Biochemist: The target is a STAS/SEC14 domain-containing protein from Flavobacteriaceae.

Its sequence is: MGKNTNDTLLQKHELDIGTVYFYNNYVIVEIKKGIVLNFEKAAPLFMLGKQYYGNKTPFVYISNRINSYSFEPTSHFKSAELFPNLKGVAVVTYNAVNENVARLEQAFLDKPAQIFHSLDEAIEWVNEIIISD

The starting minibinder is: SPEEELEEIARLVEATKGGDKALIEKVSEMLISFAKAHRGSKELSEKVGELTYIHMIIIDKLAEEEEAANQ

Structural biologist: All the structures and effects on binding here are computed by a model, not measured.

Biochemist: What does V48L do in the binder's third helix?

Structural biologist: It is predicted to be very harmful. Both valine and leucine rest against the target's F108, and binder R39 loses its hydrogen bond to the backbone of target L109. The chemistry stays hydrophobic, so I infer a problem of shape: leucine may be too long for the space beside that ring.

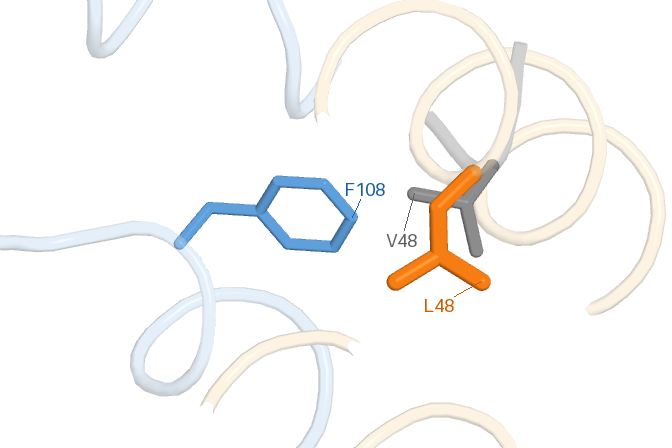
Binder mutation V48L beside target F108, with the old side chain in gray, the new one in orange and target residues in blue. The close-ups each come from a single predicted structure, whose polar contacts are dashed; the text follows the consensus of the predictions, so the two can differ.

Biochemist: And K36Y, in the second helix?

Structural biologist: That is predicted to be harmless, with no real gain, so the starting design remains the incumbent, our best so far. Lysine only grazes the target's A107, while tyrosine settles against it. Covering more of that small side chain apparently adds little.

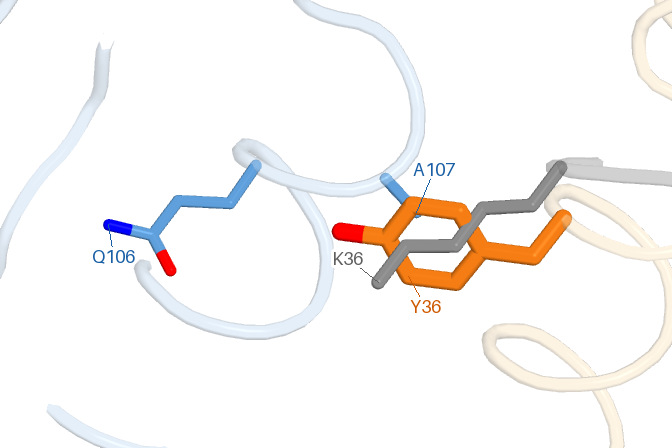
Binder mutation K36Y with target Q106 and A107.

Biochemist: How does G49L fare in the third helix?

Structural biologist: The prediction is that it's severely harmful. Glycine sits just within reach of the target's P73, T74 and F108. With leucine, the binder cannot be placed reliably, so I can't describe new contacts. Glycine has no side chain, and it may allow a close approach that leucine obstructs.

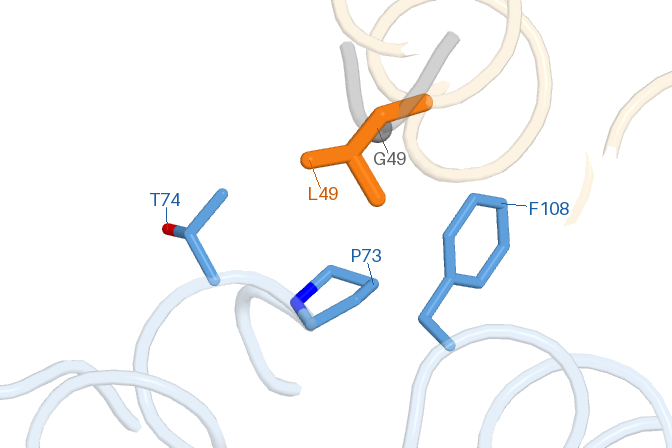
Binder mutation G49L with target P73, T74 and F108.

Biochemist: What about shortening an acidic side chain in the second helix, with E29D?

Structural biologist: It is predicted to be harmless, leaving the design level with the incumbent. Aspartate keeps glutamate's salt bridge to the target's R103. Binder R39 loses its hydrogen bond to target L109 here too, so that loss alone is unlikely to explain the V48L result.

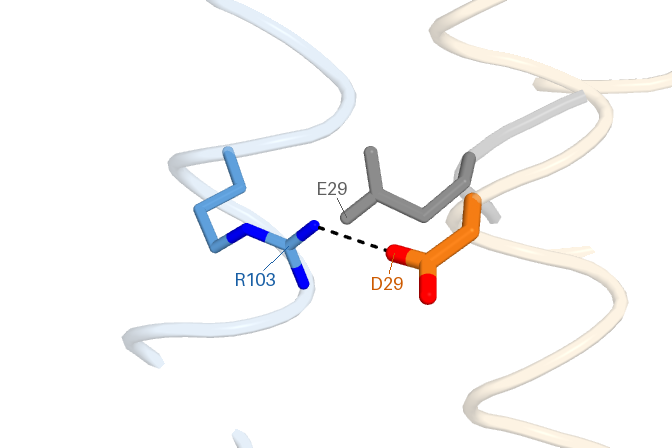
Binder mutation E29D beside target R103.

Biochemist: And E29H at the same position?

Structural biologist: Also harmless in the prediction, and the incumbent stays. The salt bridge to target R103 disappears, and histidine finds no lasting contact to replace it. That bridge seems dispensable, perhaps because binder E25 also pairs with the same arginine.

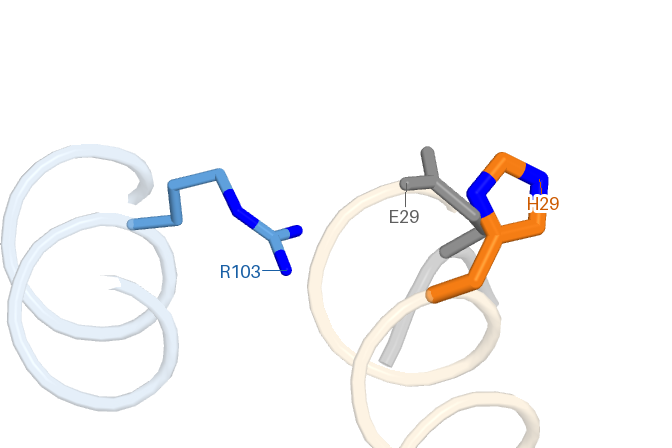
Binder mutation E29H beside target R103.

Biochemist: What happens with T52V, in the third helix?

Structural biologist: This one is predicted to be very harmful. Threonine nestles among the target's P73, L104 and F108, whereas the valine design yields no trustworthy arrangement of the complex. Valine is nearly the same size, with a methyl replacing the hydroxyl. The hydroxyl may therefore matter, though these nonpolar contacts don't show why.

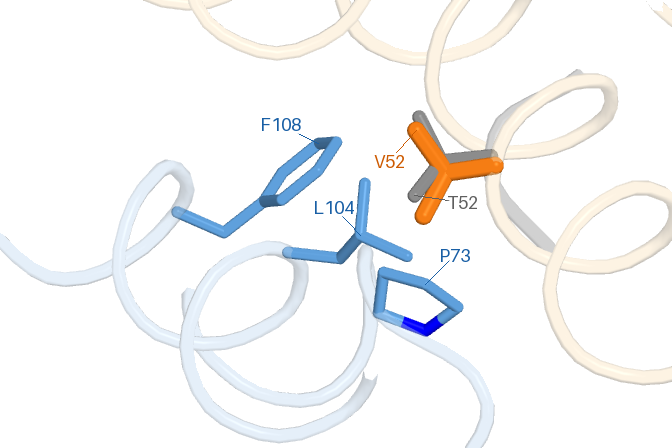
Binder mutation T52V with target P73, L104 and F108.

Biochemist: Further along that helix, what does D60I do?

Structural biologist: It is predicted to be helpful, and this design becomes the incumbent. Aspartate only skims the target's Y69, S70, V97 and V101, while isoleucine makes firm contact with S68, Y69 and V101. A charged group is costly to strip of water, so a hydrophobic side chain probably suits this partly nonpolar patch better.

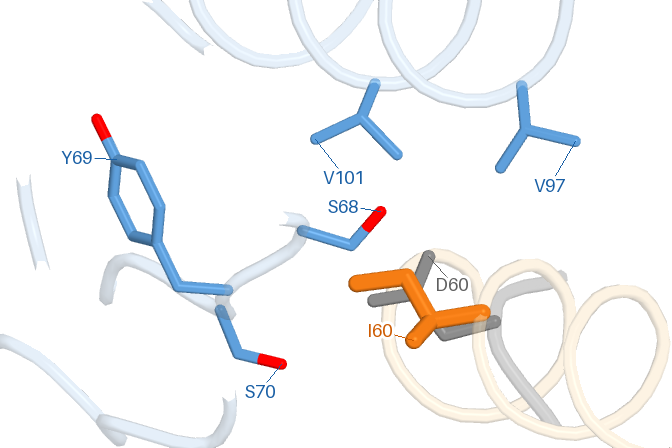
Binder mutation D60I among target S68, Y69, S70, V97 and V101.

Biochemist: With D60I carried forward, what about M56I, a helical turn earlier?

Structural biologist: The mutation is predicted to be helpful, so the incumbent now carries D60I+M56I. Methionine lies against the target's P73, V101 and L104. Isoleucine keeps V101 and L104 and trades P73 for the loop residues S70 and F71, although binder I60 loses its contact with V101. The stiffer, branched side chain may fit better between the target's loop and helix.

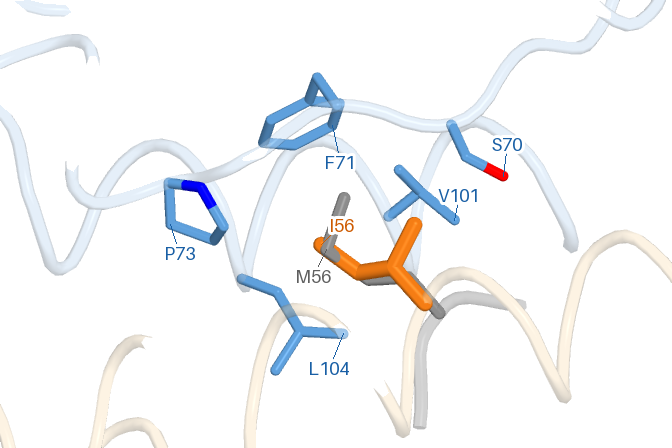
Binder mutation M56I among target S70, F71, P73, V101 and L104.

Biochemist: How does T52E do on that background?

Structural biologist: It is predicted to be strongly harmful. Glutamate keeps the target's L104 and F108 and hydrogen-bonds to the backbone of E105, but gives up P73. Binder S28 also parts from target L104, and binder Y53 from target F71. A longer, charged side chain probably disturbs the fit. Given the valine result too, the site seems to favor threonine's particular size and chemistry.

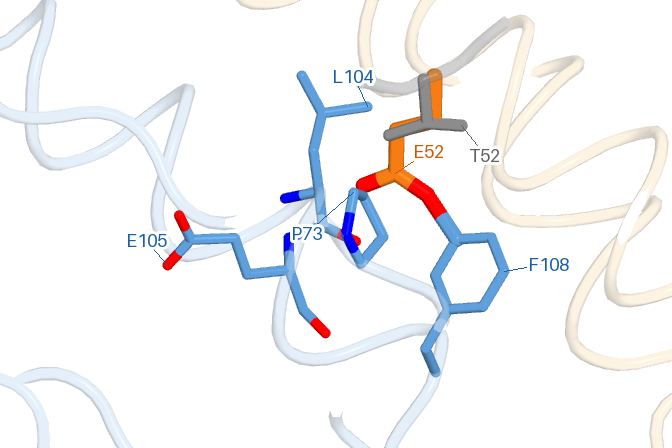
Binder mutation T52E with target P73, L104, E105 and F108.

Biochemist: And A63S, toward the end of the third helix?

Structural biologist: Predicted to be harmless, with no advantage, so it isn't carried forward. Alanine and serine both sit against the target's V97. This contact appears to tolerate an added hydroxyl on a small side chain.

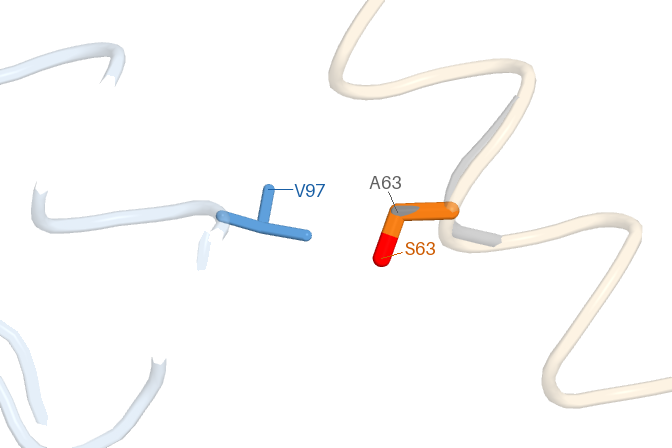
Binder mutation A63S beside target V97.

Biochemist: What does G49L do in the current incumbent?

Structural biologist: Here it is predicted to be harmful. Leucine presses against the target's F108, which glycine hardly reaches, but binder S45 loses target F77 and binder T52 loses target P73. Added bulk may wedge this part of the helix away, which would also fit the result in the starting design.

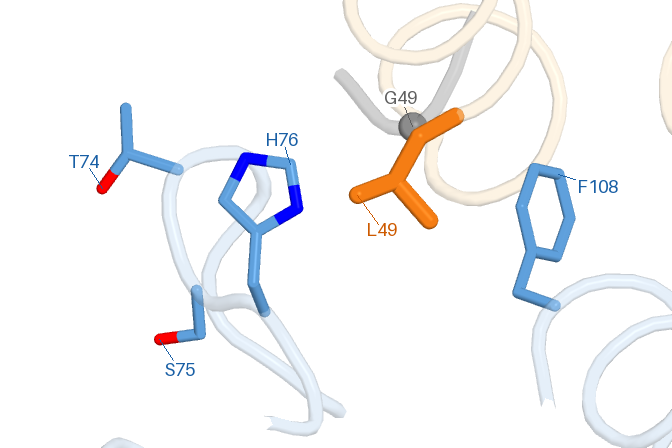
Binder mutation G49L with target T74, S75, H76 and F108.

Biochemist: What about S45Y, early in the third helix?

Structural biologist: That mutation is predicted to be harmful. Serine lies against the target's F77. Tyrosine leaves F77 for F108, touching it and hydrogen-bonding to its backbone, while binder R39 loses its bond to target L109. I suspect the ring cannot fit where serine sits, and its new contacts don't repay the rearrangement.

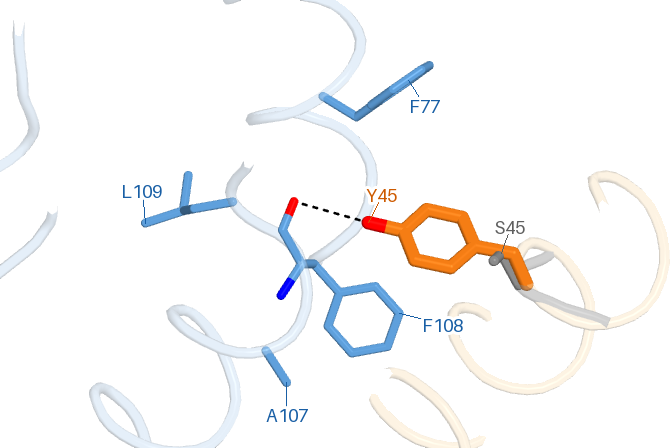
Binder mutation S45Y with target F77, A107, F108 and L109.

Biochemist: Back at binder position 60, how does I60Y compare?

Structural biologist: It comes out as harmful in the prediction. Tyrosine keeps isoleucine's contacts with the target's S68 and Y69, adds S70, V97 and V101, and hydrogen-bonds to N98 and the Y69 backbone. Elsewhere, binder R39 loses its bond to target L109, and binder Y53 loses target F71. Accommodating the ring may cost more across the interface than it gains locally.

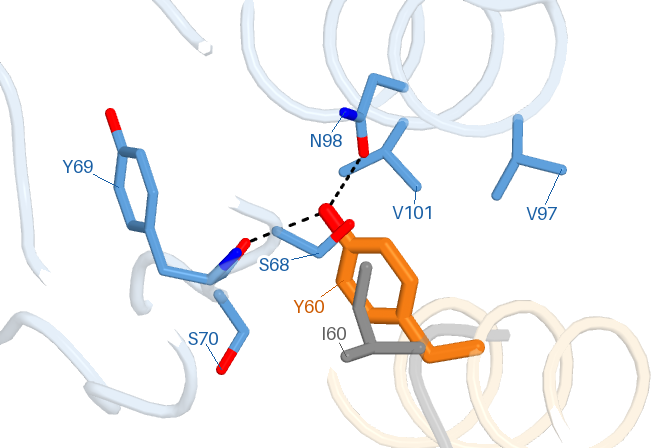
Binder mutation I60Y among target S68, Y69, S70, V97, N98 and V101.

Biochemist: And the same substitution at binder position 56, I56Y?

Structural biologist: It is predicted to be very harmful. Tyrosine retains the target's V101 and L104, but exchanges S70 and F71 for P73 and E105, with a hydrogen bond to the E105 backbone. Binder Y53 loses target F71 and P73, and binder S28 loses target L104. Like methionine, tyrosine misses the loop contacts that isoleucine makes, and its bulk probably displaces its neighbors as well.

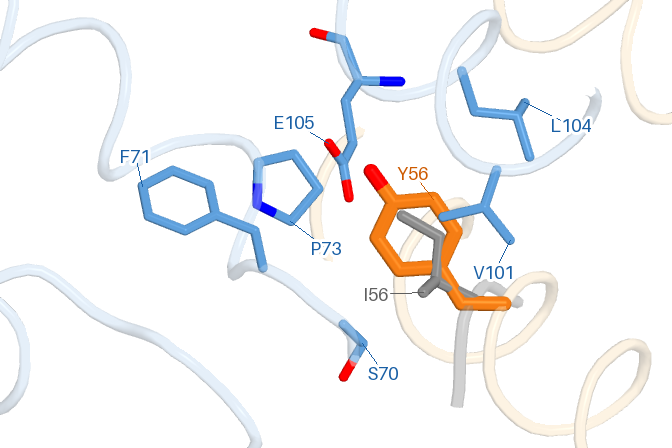
Binder mutation I56Y among target S70, F71, P73, V101, L104 and E105.

Biochemist: What does I57Q do next door?

Structural biologist: The change is predicted to be harmful. Isoleucine and glutamine both merely brush the target's S70, so the contacts don't explain it. Isoleucine might help support the binder's own fold, but that is conjecture.

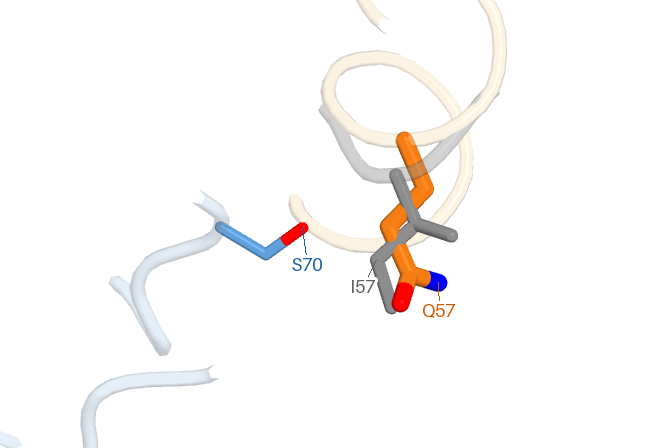
Binder mutation I57Q beside target S70.

Biochemist: How about I59W, also in the third helix?

Structural biologist: It is predicted to be harmless, roughly matching the incumbent without replacing it. Isoleucine has only glancing contact with the target's V97, N100, V101 and L104, and tryptophan leans firmly on V97, N100 and V101. However, binder S28 loses its hydrogen bond to target N100 and its contact with L104, and binder I32 loses target R103. The gains and losses plausibly cancel.

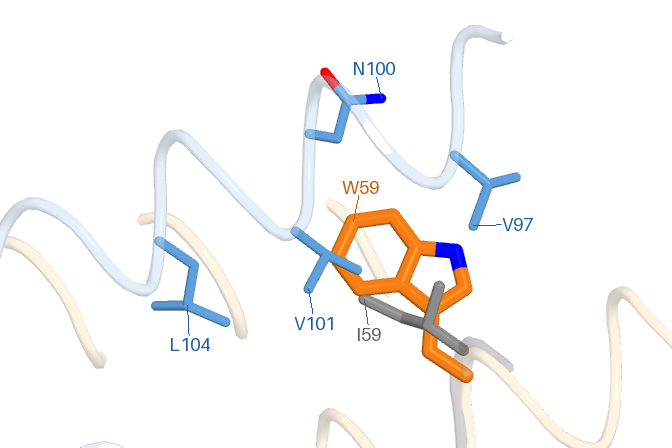
Binder mutation I59W with target V97, N100, V101 and L104.

Biochemist: And tryptophan one position along, I60W?

Structural biologist: There it is predicted to be highly harmful. Tryptophan keeps the target's S68, loses Y69, and reaches V97, N98 and V101. Back along the helix, binder S45, T52 and Y53 lose target F77, P73 and V36, respectively. As with tyrosine, a large ring here seems to unsettle distant contacts.

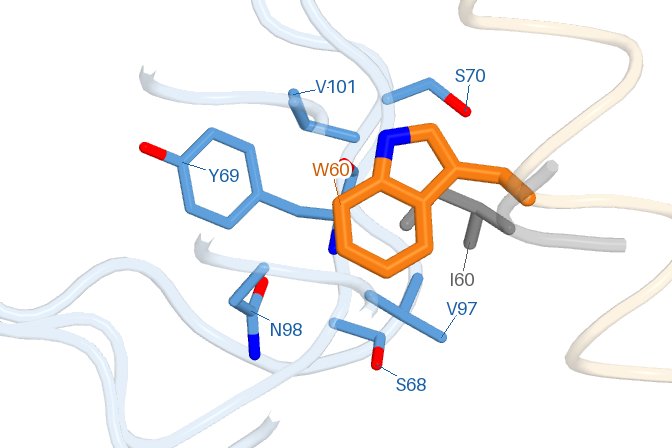
Binder mutation I60W among target S68, Y69, S70, V97, N98 and V101.

Biochemist: What happens when E25Q removes a charge from the second helix?

Structural biologist: That is predicted to be harmless, and the incumbent stands. Glutamate forms a salt bridge with the target's R103, while glutamine only lightly touches N100 and R103. Together with E29H, this suggests that either bridge can go, though neither design tests removing both.

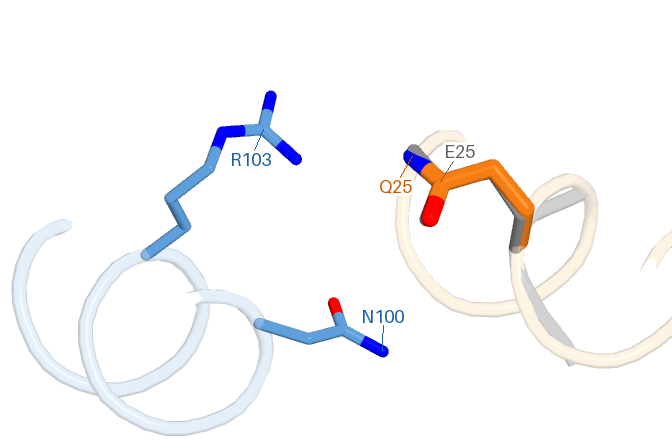
Binder mutation E25Q with target N100 and R103.

Biochemist: And R39Y, in the loop between the second and third helices?

Structural biologist: It is predicted to be very harmful. In the incumbent, arginine hydrogen-bonds to the backbone of the target's A107 and L109 and forms a salt bridge with D110. Tyrosine rests against F77 and D110 but makes none of those bonds. Arginine's charge and hydrogen-bond donors probably suit the end of this target helix, where backbone carbonyls lie near an acidic side chain.

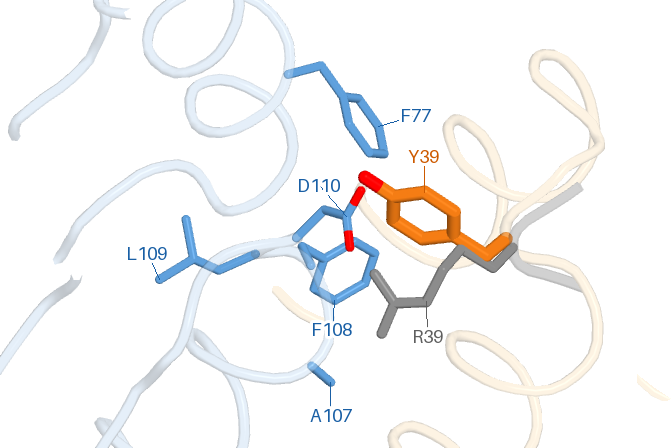
Binder mutation R39Y with target F77, A107, F108, L109 and D110.

Biochemist: Which design is best overall?

Structural biologist: The one carrying M56I+D60I, which is predicted to bind far better than the starting design, with a confidently modelled interface.

Its sequence is: SPEEELEEIARLVEATKGGDKALIEKVSEMLISFAKAHRGSKELSEKVGELTYIHIIIIIKLAEEEEAANQ

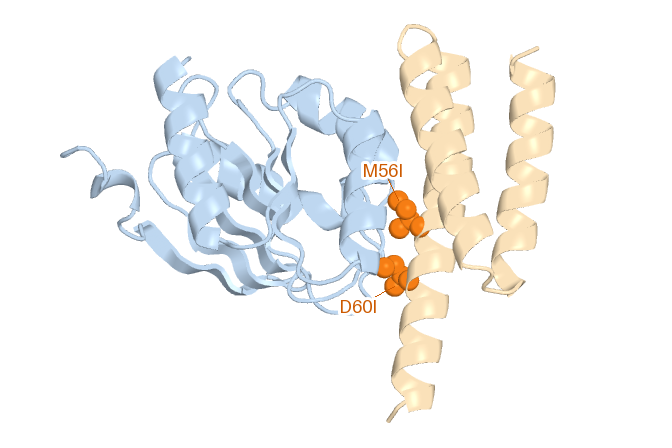
The whole final complex, with the target in pale blue, the binder in pale orange and the side chains of M56I+D60I as orange spheres.

Biochemist: So what does this target want from a binder?

Structural biologist: The predictions favor a closely fitted, largely hydrophobic face on the binder's third helix. Isoleucine is the best residue tried at 56, spanning target S70, F71, V101 and L104, and at 60, against target S68 and Y69. Around target P73, F77 and F108, they favor keeping the binder's compact S45, V48, G49 and T52. They also prefer isoleucine to glutamine at binder position 57, for unclear reasons.

Binder L31, I32, A35 and H55 help cover the target helix bearing L104 and F108, and binder Y53 lies across target F71 to P73, but none of these is varied. Among the polar contacts, the predictions favor keeping binder R39 against the target's backbone and D110, while binder positions 25, 29, 36, 59 and 63 tolerate the individual mutations tried.

They disfavor aromatic rings at binder positions 39, 45, 56 and 60, leucine at 48 or 49, and valine or glutamate at 52. Several of those mutations gain contacts locally while others vanish elsewhere, so a side chain is best judged by how the whole modelled interface fits around it.